Substitutions in an antibody Fv against a Streptomyces SH3 domain-containing protein

The target is an SH3 domain-containing protein from Streptomyces.

Target sequence: MAVKYYPVAPGYRLNVRSGPSTQYPVVRVLSEGATVPVHCQKPGEWVTGPYGTTRIWDSIAPGQYVSDAYVRTGSDDYVAPRCA

Starting heavy chain (HC) and light chain (LC), each numbered sequentially: VH: QVQLVESGGGVVRPGRSLRLSCAASGFTFSSYAMNWVRQAPGKGLEWVAYISYDGNVKYYRDSVKGRFTISRDDSKNTLYLQMNSLRTEDTAVYYCARGMLLYVGGNWLSRSMDVWGLGTTVTVSS VL: DIVMTQSPLSLSVTPGEPASISCRSSQSSGRKKPIRNLDWYLQKPGHSPQLLIYLVSNRFSGVPDRFSGSGSGTEYTLKISRVEAEDVGVYYCMQSVEPEATFGQGTKLEIK

Co-folded model of the target and the binder:
Amino acid sequence: MAVKYYPVAPGYRLNVRSGPSTQYPVVRVLSEGATVPVHCQKPGEWVTGPYGTTRIWDSIAPGQYVSDAYVRTGSDDYVAPRCA
Amino acid sequence: QVQLVESGGGVVRPGRSLRLSCAASGFTFSSYAMNWVRQAPGKGLEWVAYISYDGNVKYYRDSVKGRFTISRDDSKNTLYLQMNSLRTEDTAVYYCARGMLLYVGGNWLSRSMDVWGLGTTVTVSS
Amino acid sequence: DIVMTQSPLSLSVTPGEPASISCRSSQSSGRKKPIRNLDWYLQKPGHSPQLLIYLVSNRFSGVPDRFSGSGSGTEYTLKISRVEAEDVGVYYCMQSVEPEATFGQGTKLEIK
Repeated sequence: MAVKYYPVAPGYRLNVRSGPSTQYPVVRVLSEGATVPVHCQKPGEWVTGPYGTTRIWDSIAPGQYVSDAYVRTGSDDYVAPRCA
Repeated sequence: QVQLVESGGGVVRPGRSLRLSCAASGFTFSSYAMNWVRQAPGKGLEWVAYISYDGNVKYYRDSVKGRFTISRDDSKNTLYLQMNSLRTEDTAVYYCARGMLLYVGGNWLSRSMDVWGLGTTVTVSS
Repeated sequence: DIVMTQSPLSLSVTPGEPASISCRSSQSSGRKKPIRNLDWYLQKPGHSPQLLIYLVSNRFSGVPDRFSGSGSGTEYTLKISRVEAEDVGVYYCMQSVEPEATFGQGTKLEIK
């Protein structure tokens, strides 16, 4: 099953966190214009971003999370399986 | 003083080209995204183009895609707009605008425009 | 393209009275919540535009607290609690949630 890629909000450089909260360390930074694979999603810290306020965080790789408030999925709901 | 100064406007016939320049001073130009915004006589504002701080991402309004090219030369602190195949509807004052650098929600934003130049006038008429 | 529609296109206000300008988006970026990358700009007569409000409700540096912004659904509002003579000009909303940013058509504010 192919993982779907989604664009990051235009004009943003995203901090990628080691967990589903801004309290987790930044492990890398996505350049403007990035697209990300959303492997799974899980609830975490409420974050307000360009696409609204949400507690959904997207796992884009092992130990790598971004808030769904910054990812253009086209939905306020989960678009990938819940993380384990 | 943070300042943006546009130049290169003029009167040209349709189908011709112009290159606009925007000289930046008083800030670290290479850290900021930049925009061009235009305003036709007696009309509202119209966003034209965006370039990221590193020059790797460029966005254009649909009506100028393929005709206009935004670029930057960080060694000269200068933003450019190359305008080819000009049309009468491109007649406007062209503003240079700096993308504001903000840290919000744990991330960096650069789309709001906090510093504007005085504009340079482009007139396209036969 | 996201179309931003402003209302009213013109208003005339007695000094000291409130003013309210609305801006409505043609779509919500595919989400039910309002677009958050929405700014307000003022262009005073004979001047370049200036930023007033960014991200729906944040006042830019030096903007008086009589200016406030809010959003609900696809509708966004700029309020001026007490209009002053220096507030004369044309107000624009702008979305930048899409690659192509778009302004509203503008609202001209005049003093009676």

Every structure and outcome here is a computed prediction, not a laboratory measurement.

1. LC Gly30Pro with LC Ala101Leu is predicted to be affinity-neutral, so the starting design remains the template, the best design so far. Proline gives up a faint contact with target Gly74 and Ser75, while LC 101 has no steady target partner either way. LC Arg36 loses its backbone hydrogen bond to target Pro50, apparently at little cost.

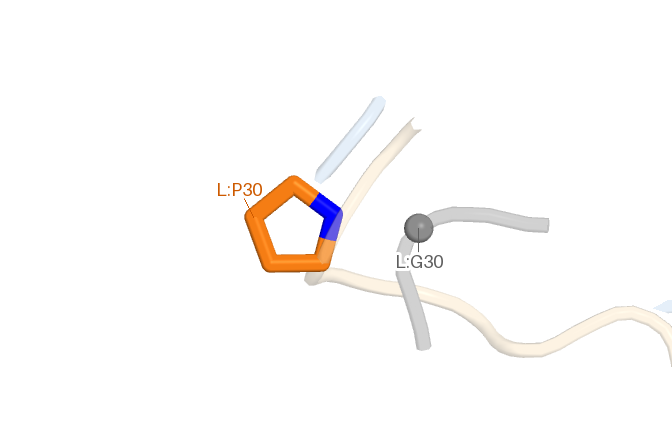
LC Gly30Pro, with the old binder overlaid on the new pose: old side chain gray, new orange, and no target residue (otherwise blue) near enough to draw. These views use one predicted model apiece and draw its polar contacts as dashes; some don't hold up in repeat predictions, and the text doesn't count them.

2. With HC Tyr50Val and LC Ser96Val in place, predicted binding is weaker than the template's. Valine cannot replace the tyrosine's hydrogen bond to target Glu32, a plausible cause, though LC 96 also loses a glancing contact with target Pro10.

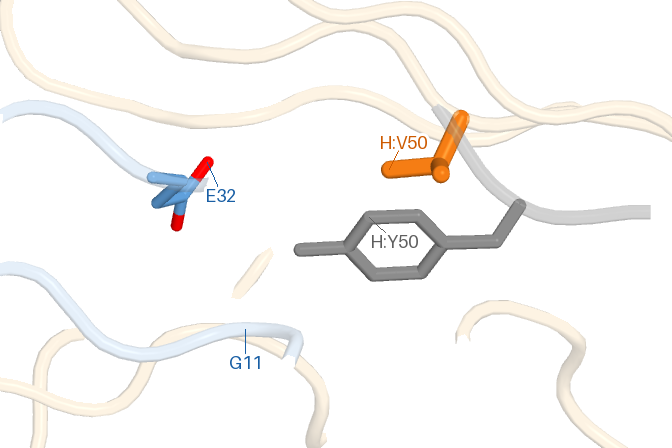
HC Tyr50Val beside target Gly11 and Glu32.

3. Judged against the template, HC Asn107Gln with HC Leu109Gln leaves predicted binding about the same. The longer amide at HC 107 keeps the hydrogen bond to the target Asn15 backbone, and HC Gln109 rests against target Tyr12 as leucine does. Extra packing by HC Gln107 brings no evident net benefit.

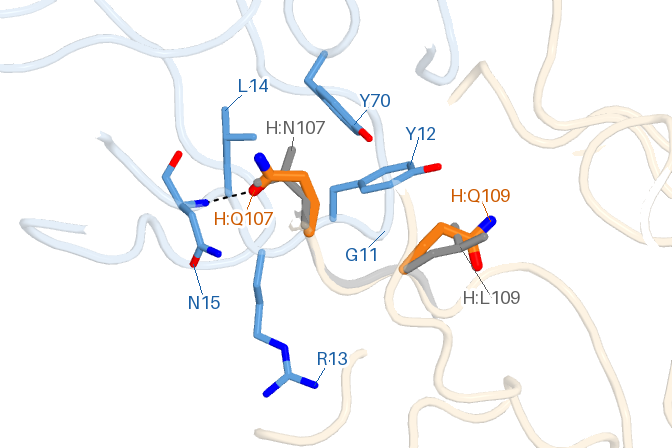
HC Asn107Gln and Leu109Gln with target Gly11 through Asn15 and Tyr70.

4. The HC Asn107Ile, HC Ser110Asn variant is predicted to bind far worse. It has no reliable bound model, so its contacts are unknown. Isoleucine cannot make asparagine's side-chain hydrogen bond to target Asn15, and replacing HC Ser110 may disturb bonds to target Gly11 and Glu32.

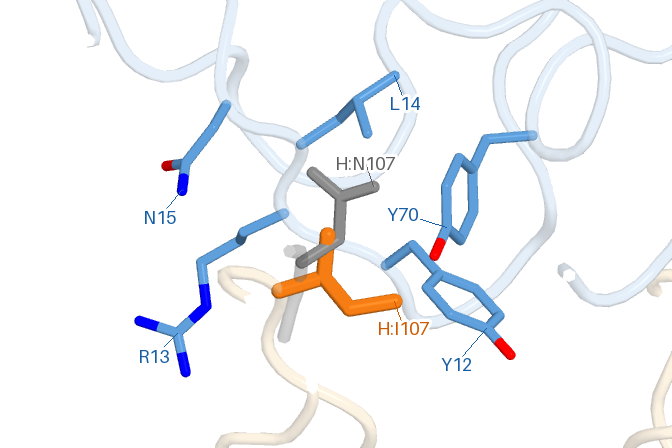
HC Asn107Ile with target Tyr12 through Asn15 and Tyr70.

5. The predicted binding call for HC Tyr50Thr with HC Ser110Tyr is a loss. HC 50 again loses its hydrogen bond to target Glu32. The new HC Tyr110 bonds to that glutamate and lies against target Gly11 and Tyr12, but apparently does not compensate.

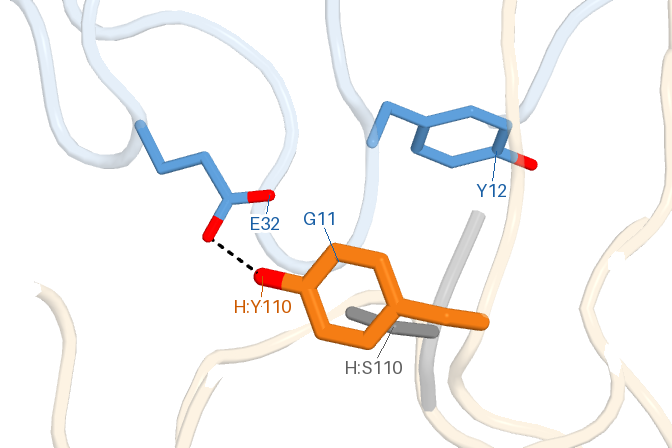
HC Ser110Tyr beside target Gly11, Tyr12 and Glu32.

6. HC Gly99Ala with LC Gly30Pro is predicted to be affinity-enhancing, and both enter the template. Neither new residue steadily touches the target. The HC Gly106 backbone gains a hydrogen bond to target Arg17, while HC Ser110 loses its side-chain bonds. Replacing flexible glycines may steady the loops, but the contacts leave the cause open.

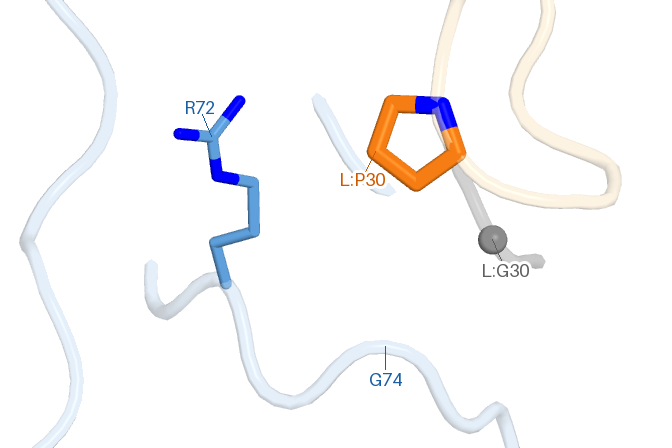
LC Gly30Pro near target Arg72 and Gly74.

7. With HC Ser31Thr and HC Asn107Thr in place, modelled binding is weaker than the template's. HC 31 loses a faint contact with target Arg13, while HC Thr107 bonds to the backbone of both target Arg13 and Asn15. These richer contacts do not explain the decline.

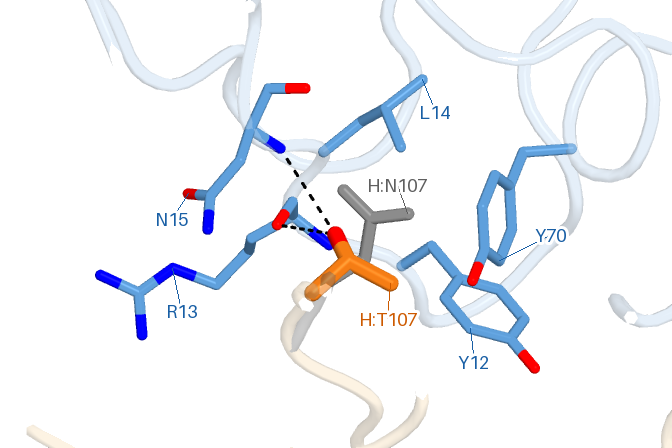
HC Asn107Thr with target Tyr12 through Asn15 and Tyr70.

8. Judged against the template, HC Tyr53Ser with HC Asn107Gln diminishes predicted binding. Glutamine keeps the bond to target Asn15, but serine loses the aromatic ring's packing against target Arg13. Since round 3 tolerates this glutamine, the missing ring is the likelier cause.

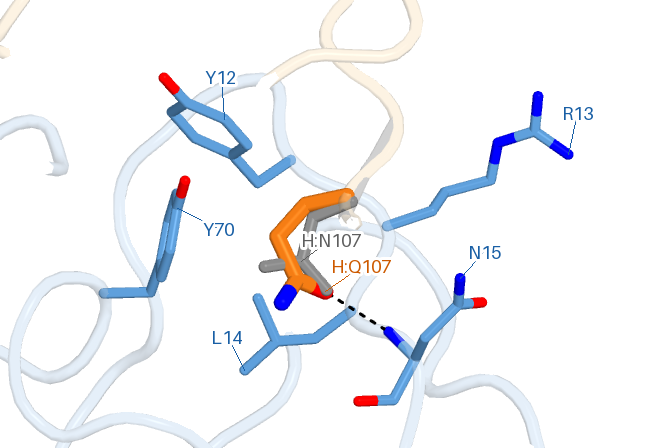
HC Asn107Gln with target Tyr12 through Asn15 and Tyr70.

9. The HC Leu109Gly, LC Ala101Leu variant is predicted to bind far better and becomes the template. Where leucine presses against target Gly11 and Tyr12, glycine only grazes them, and LC Leu101 makes no lasting target contact. Glycine may relieve crowding or allow a backbone shape that suits this target strand. LC Ala101Leu belongs to the neutral pair in round 1, which points toward the glycine without isolating it.

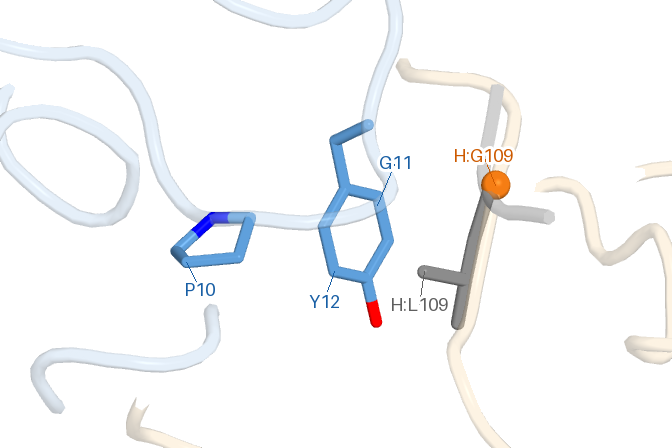
HC Leu109Gly beside target Pro10, Gly11 and Tyr12.

10. The predicted binding call for HC Asn107Ile with LC Pro99Val is a large loss. Valine still meets target Pro10. Isoleucine fits against target Tyr12, Leu14 and Tyr70 but drops the hydrogen bond to Asn15, suggesting that this spot needs a polar group. Nearby, HC Tyr103 and Val104 lose their bonds to target Arg17 and Tyr70, respectively.

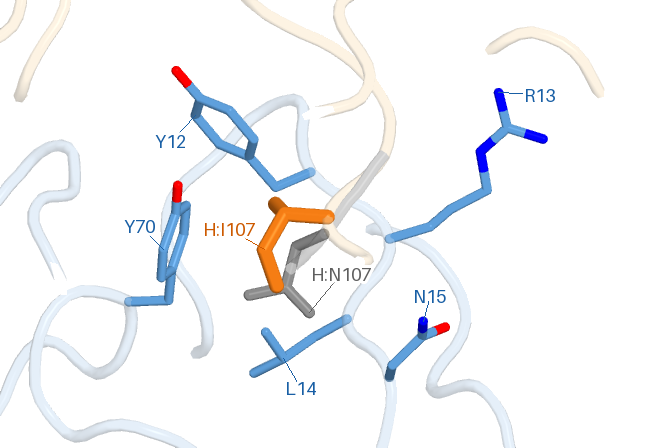
HC Asn107Ile among target Tyr12 through Asn15 and Tyr70.

11. HC Tyr59Phe with HC Trp108Val is predicted to be strongly affinity-reducing. Phenylalanine retains the packing against target Pro10, and valine retains the backbone bond to target Arg13. HC Tyr103 loses its bond to target Arg17, but the substituted residues' own contacts do not explain so large a drop.

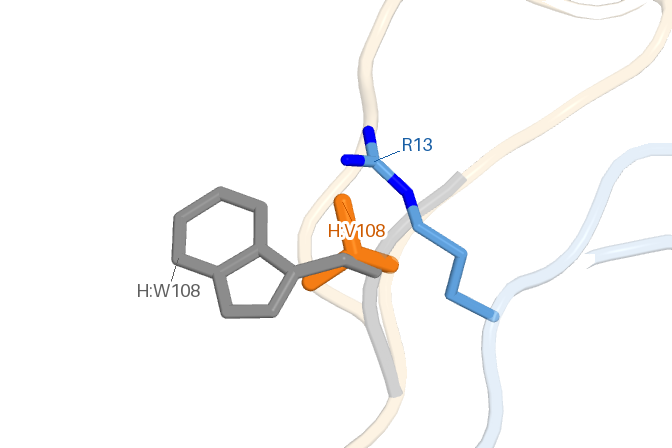
HC Trp108Val beside target Arg13.

12. With HC Gly109Glu and LC Asn37Asp in place, predicted binding is far weaker than the template's. Glutamate puts a side chain back against target Tyr12, and aspartate trades packing against target Pro50 for a hydrogen bond to that tyrosine. Crowding, or the cost of partly burying two negative charges, may outweigh the new contacts.

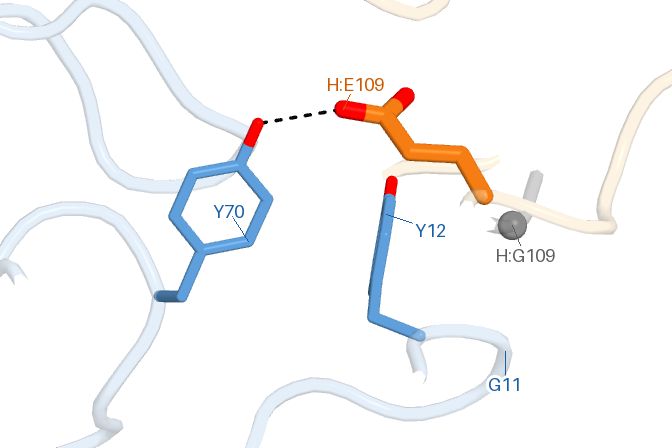
HC Gly109Glu with target Gly11, Tyr12 and Tyr70.

13. Judged against the template, HC Tyr50Thr with HC Gly106Leu greatly diminishes predicted binding. Threonine again abandons target Glu32. Leucine reaches target Thr22, Val47 and Trp57, but both HC 106 and HC Tyr103 lose their bonds to target Arg17. The added hydrophobic contact seems a poor trade for these polar ones.

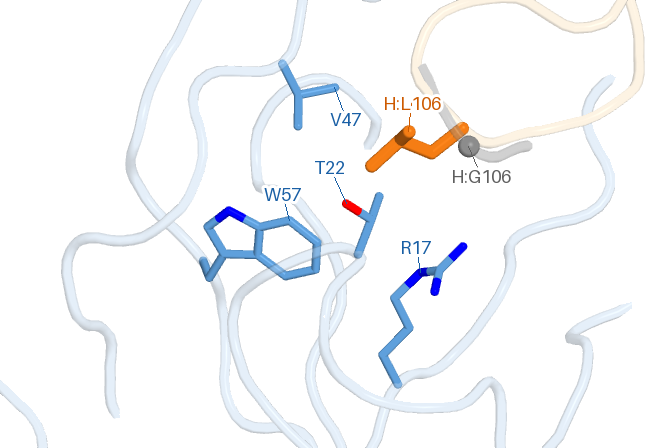
HC Gly106Leu with target Arg17, Thr22, Val47 and Trp57.

14. The HC Ser31Glu, LC Glu98Trp variant is predicted to bind about as well and is not carried forward. HC 31 still only brushes target Arg13. Tryptophan replaces a salt bridge to target Arg72 with packing, so that arginine may accept either an acid or an aromatic ring.

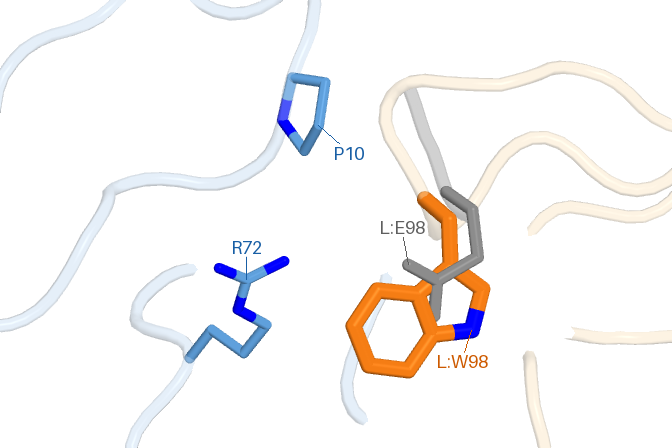
LC Glu98Trp beside target Pro10 and Arg72.

15. The predicted binding call for HC Tyr103Glu with HC Gly105Val is a large loss. Despite its complementary charge, glutamate does not keep tyrosine's hold on target Arg17. HC Val105 bonds to that arginine through its backbone and touches target Thr22, but HC Val104 and Gly106 lose backbone bonds to target Tyr70 and Arg17, suggesting a shifted loop.

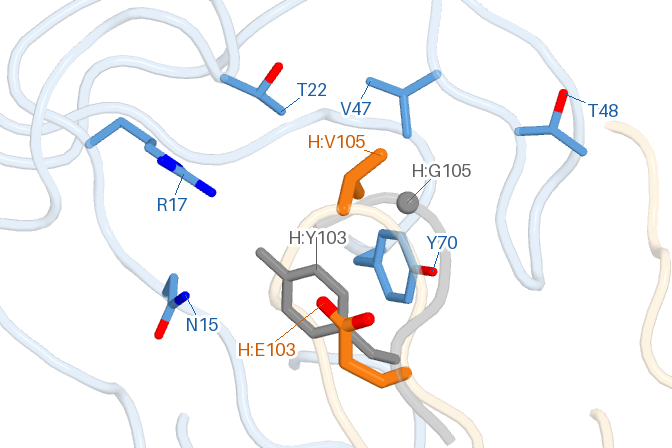
HC Tyr103Glu and Gly105Val with target Asn15, Arg17, Thr22, Val47, Thr48 and Tyr70.

16. HC Gly109Val with HC Ser110Asp is predicted to be strongly affinity-reducing. No trustworthy bound arrangement emerges. Branched valine could strain the loop where it pairs with target Gly11, and aspartate could repel target Glu32, but both ideas are conjecture.

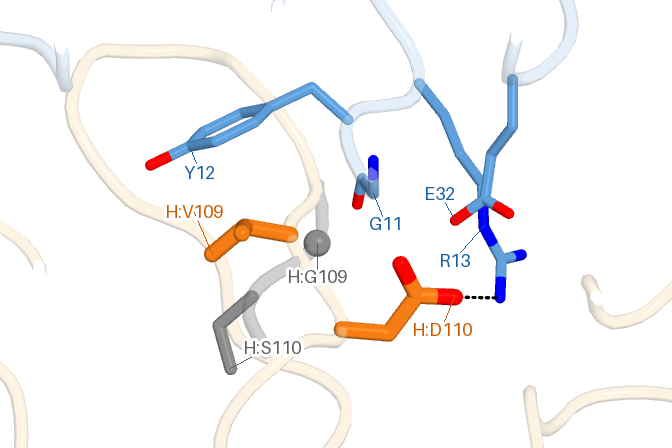
HC Gly109Val and Ser110Asp with target Gly11, Tyr12, Arg13 and Glu32.

17. With HC Ser110Lys and LC Asn37Gly in place, modelled binding is far weaker than the template's. Lysine keeps the backbone bond to target Gly11 but adds no contact, while glycine loses most of the packing against target Pro50. Either the unpartnered charge or the lost packing could be responsible.

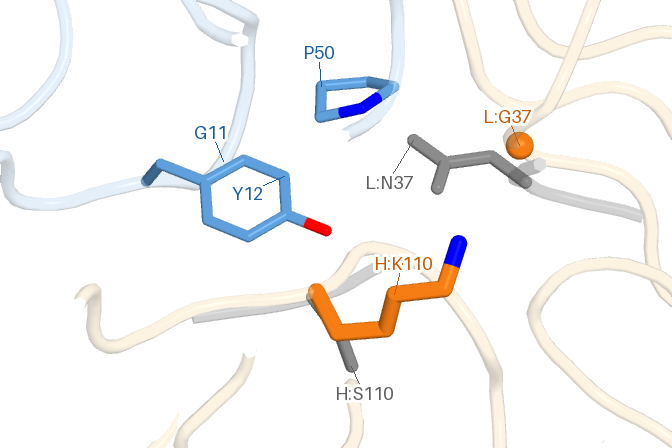
HC Ser110Lys and LC Asn37Gly with target Gly11, Tyr12 and Pro50.

18. Judged against the template, HC Ser52Arg with HC Gly109Gln greatly diminishes predicted binding. The complex is too uncertain to assign contacts. In the template, serine sits against target Glu32 and glycine skims target Gly11 and Tyr12, so longer side chains may not fit.

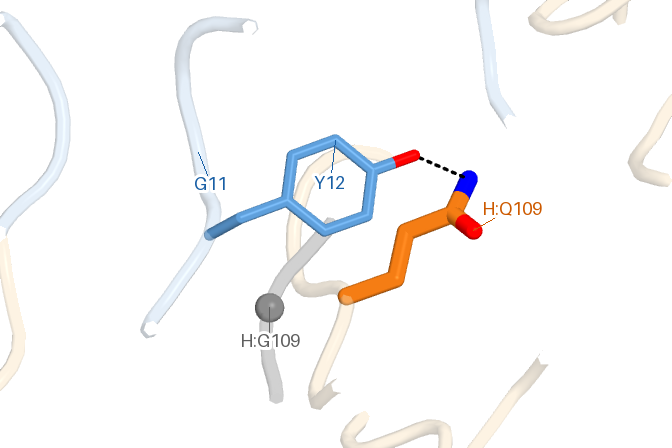
HC Gly109Gln beside target Gly11 and Tyr12.

The best design is the template from round 9, carrying HC Gly99Ala, HC Leu109Gly, LC Gly30Pro and LC Ala101Leu. It is predicted to bind far better than the starting design, with a confidently modelled interface.

Final sequences: VH: QVQLVESGGGVVRPGRSLRLSCAASGFTFSSYAMNWVRQAPGKGLEWVAYISYDGNVKYYRDSVKGRFTISRDDSKNTLYLQMNSLRTEDTAVYYCARAMLLYVGGNWGSRSMDVWGLGTTVTVSS VL: DIVMTQSPLSLSVTPGEPASISCRSSQSSPRKKPIRNLDWYLQKPGHSPQLLIYLVSNRFSGVPDRFSGSGSGTEYTLKISRVEAEDVGVYYCMQSVEPELTFGQGTKLEIK

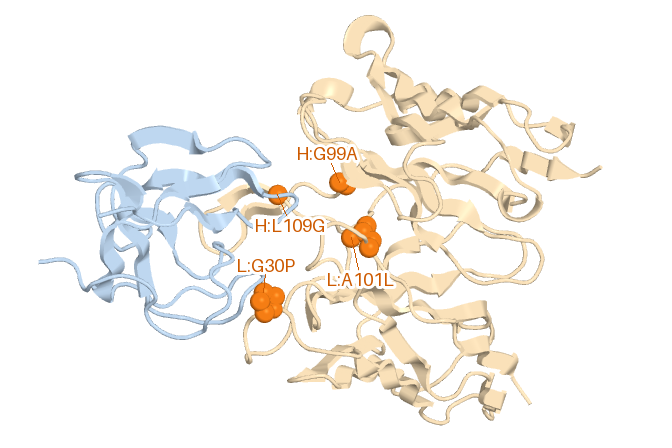
The final complex, with the target pale blue, the binder pale orange and the substituted side chains as orange spheres.

The predictions favor a third heavy-chain binding loop whose backbone hydrogen-bonds to target Gly11, Arg13, Asn15, Arg17 and Tyr70. Within it, they prefer an amide at HC 107, glycine at HC 105, 106 and 109, a small serine at HC 110, and the aromatic HC Tyr103 and Trp108. Around it, they favor HC Tyr50 bonding to target Glu32, a small HC 52, and HC Tyr53 against target Arg13. LC Asn37 supplies packing against target Pro50, while LC 98 appears to accept an acidic or aromatic side chain.

Because the substitutions come in pairs, these individual preferences are inferences. Overall, the predictions disfavor bulk at HC 109 and 110, a purely hydrophobic HC 107, and extra packing bought at the expense of the tyrosine hydrogen bonds to target Arg17 and Glu32.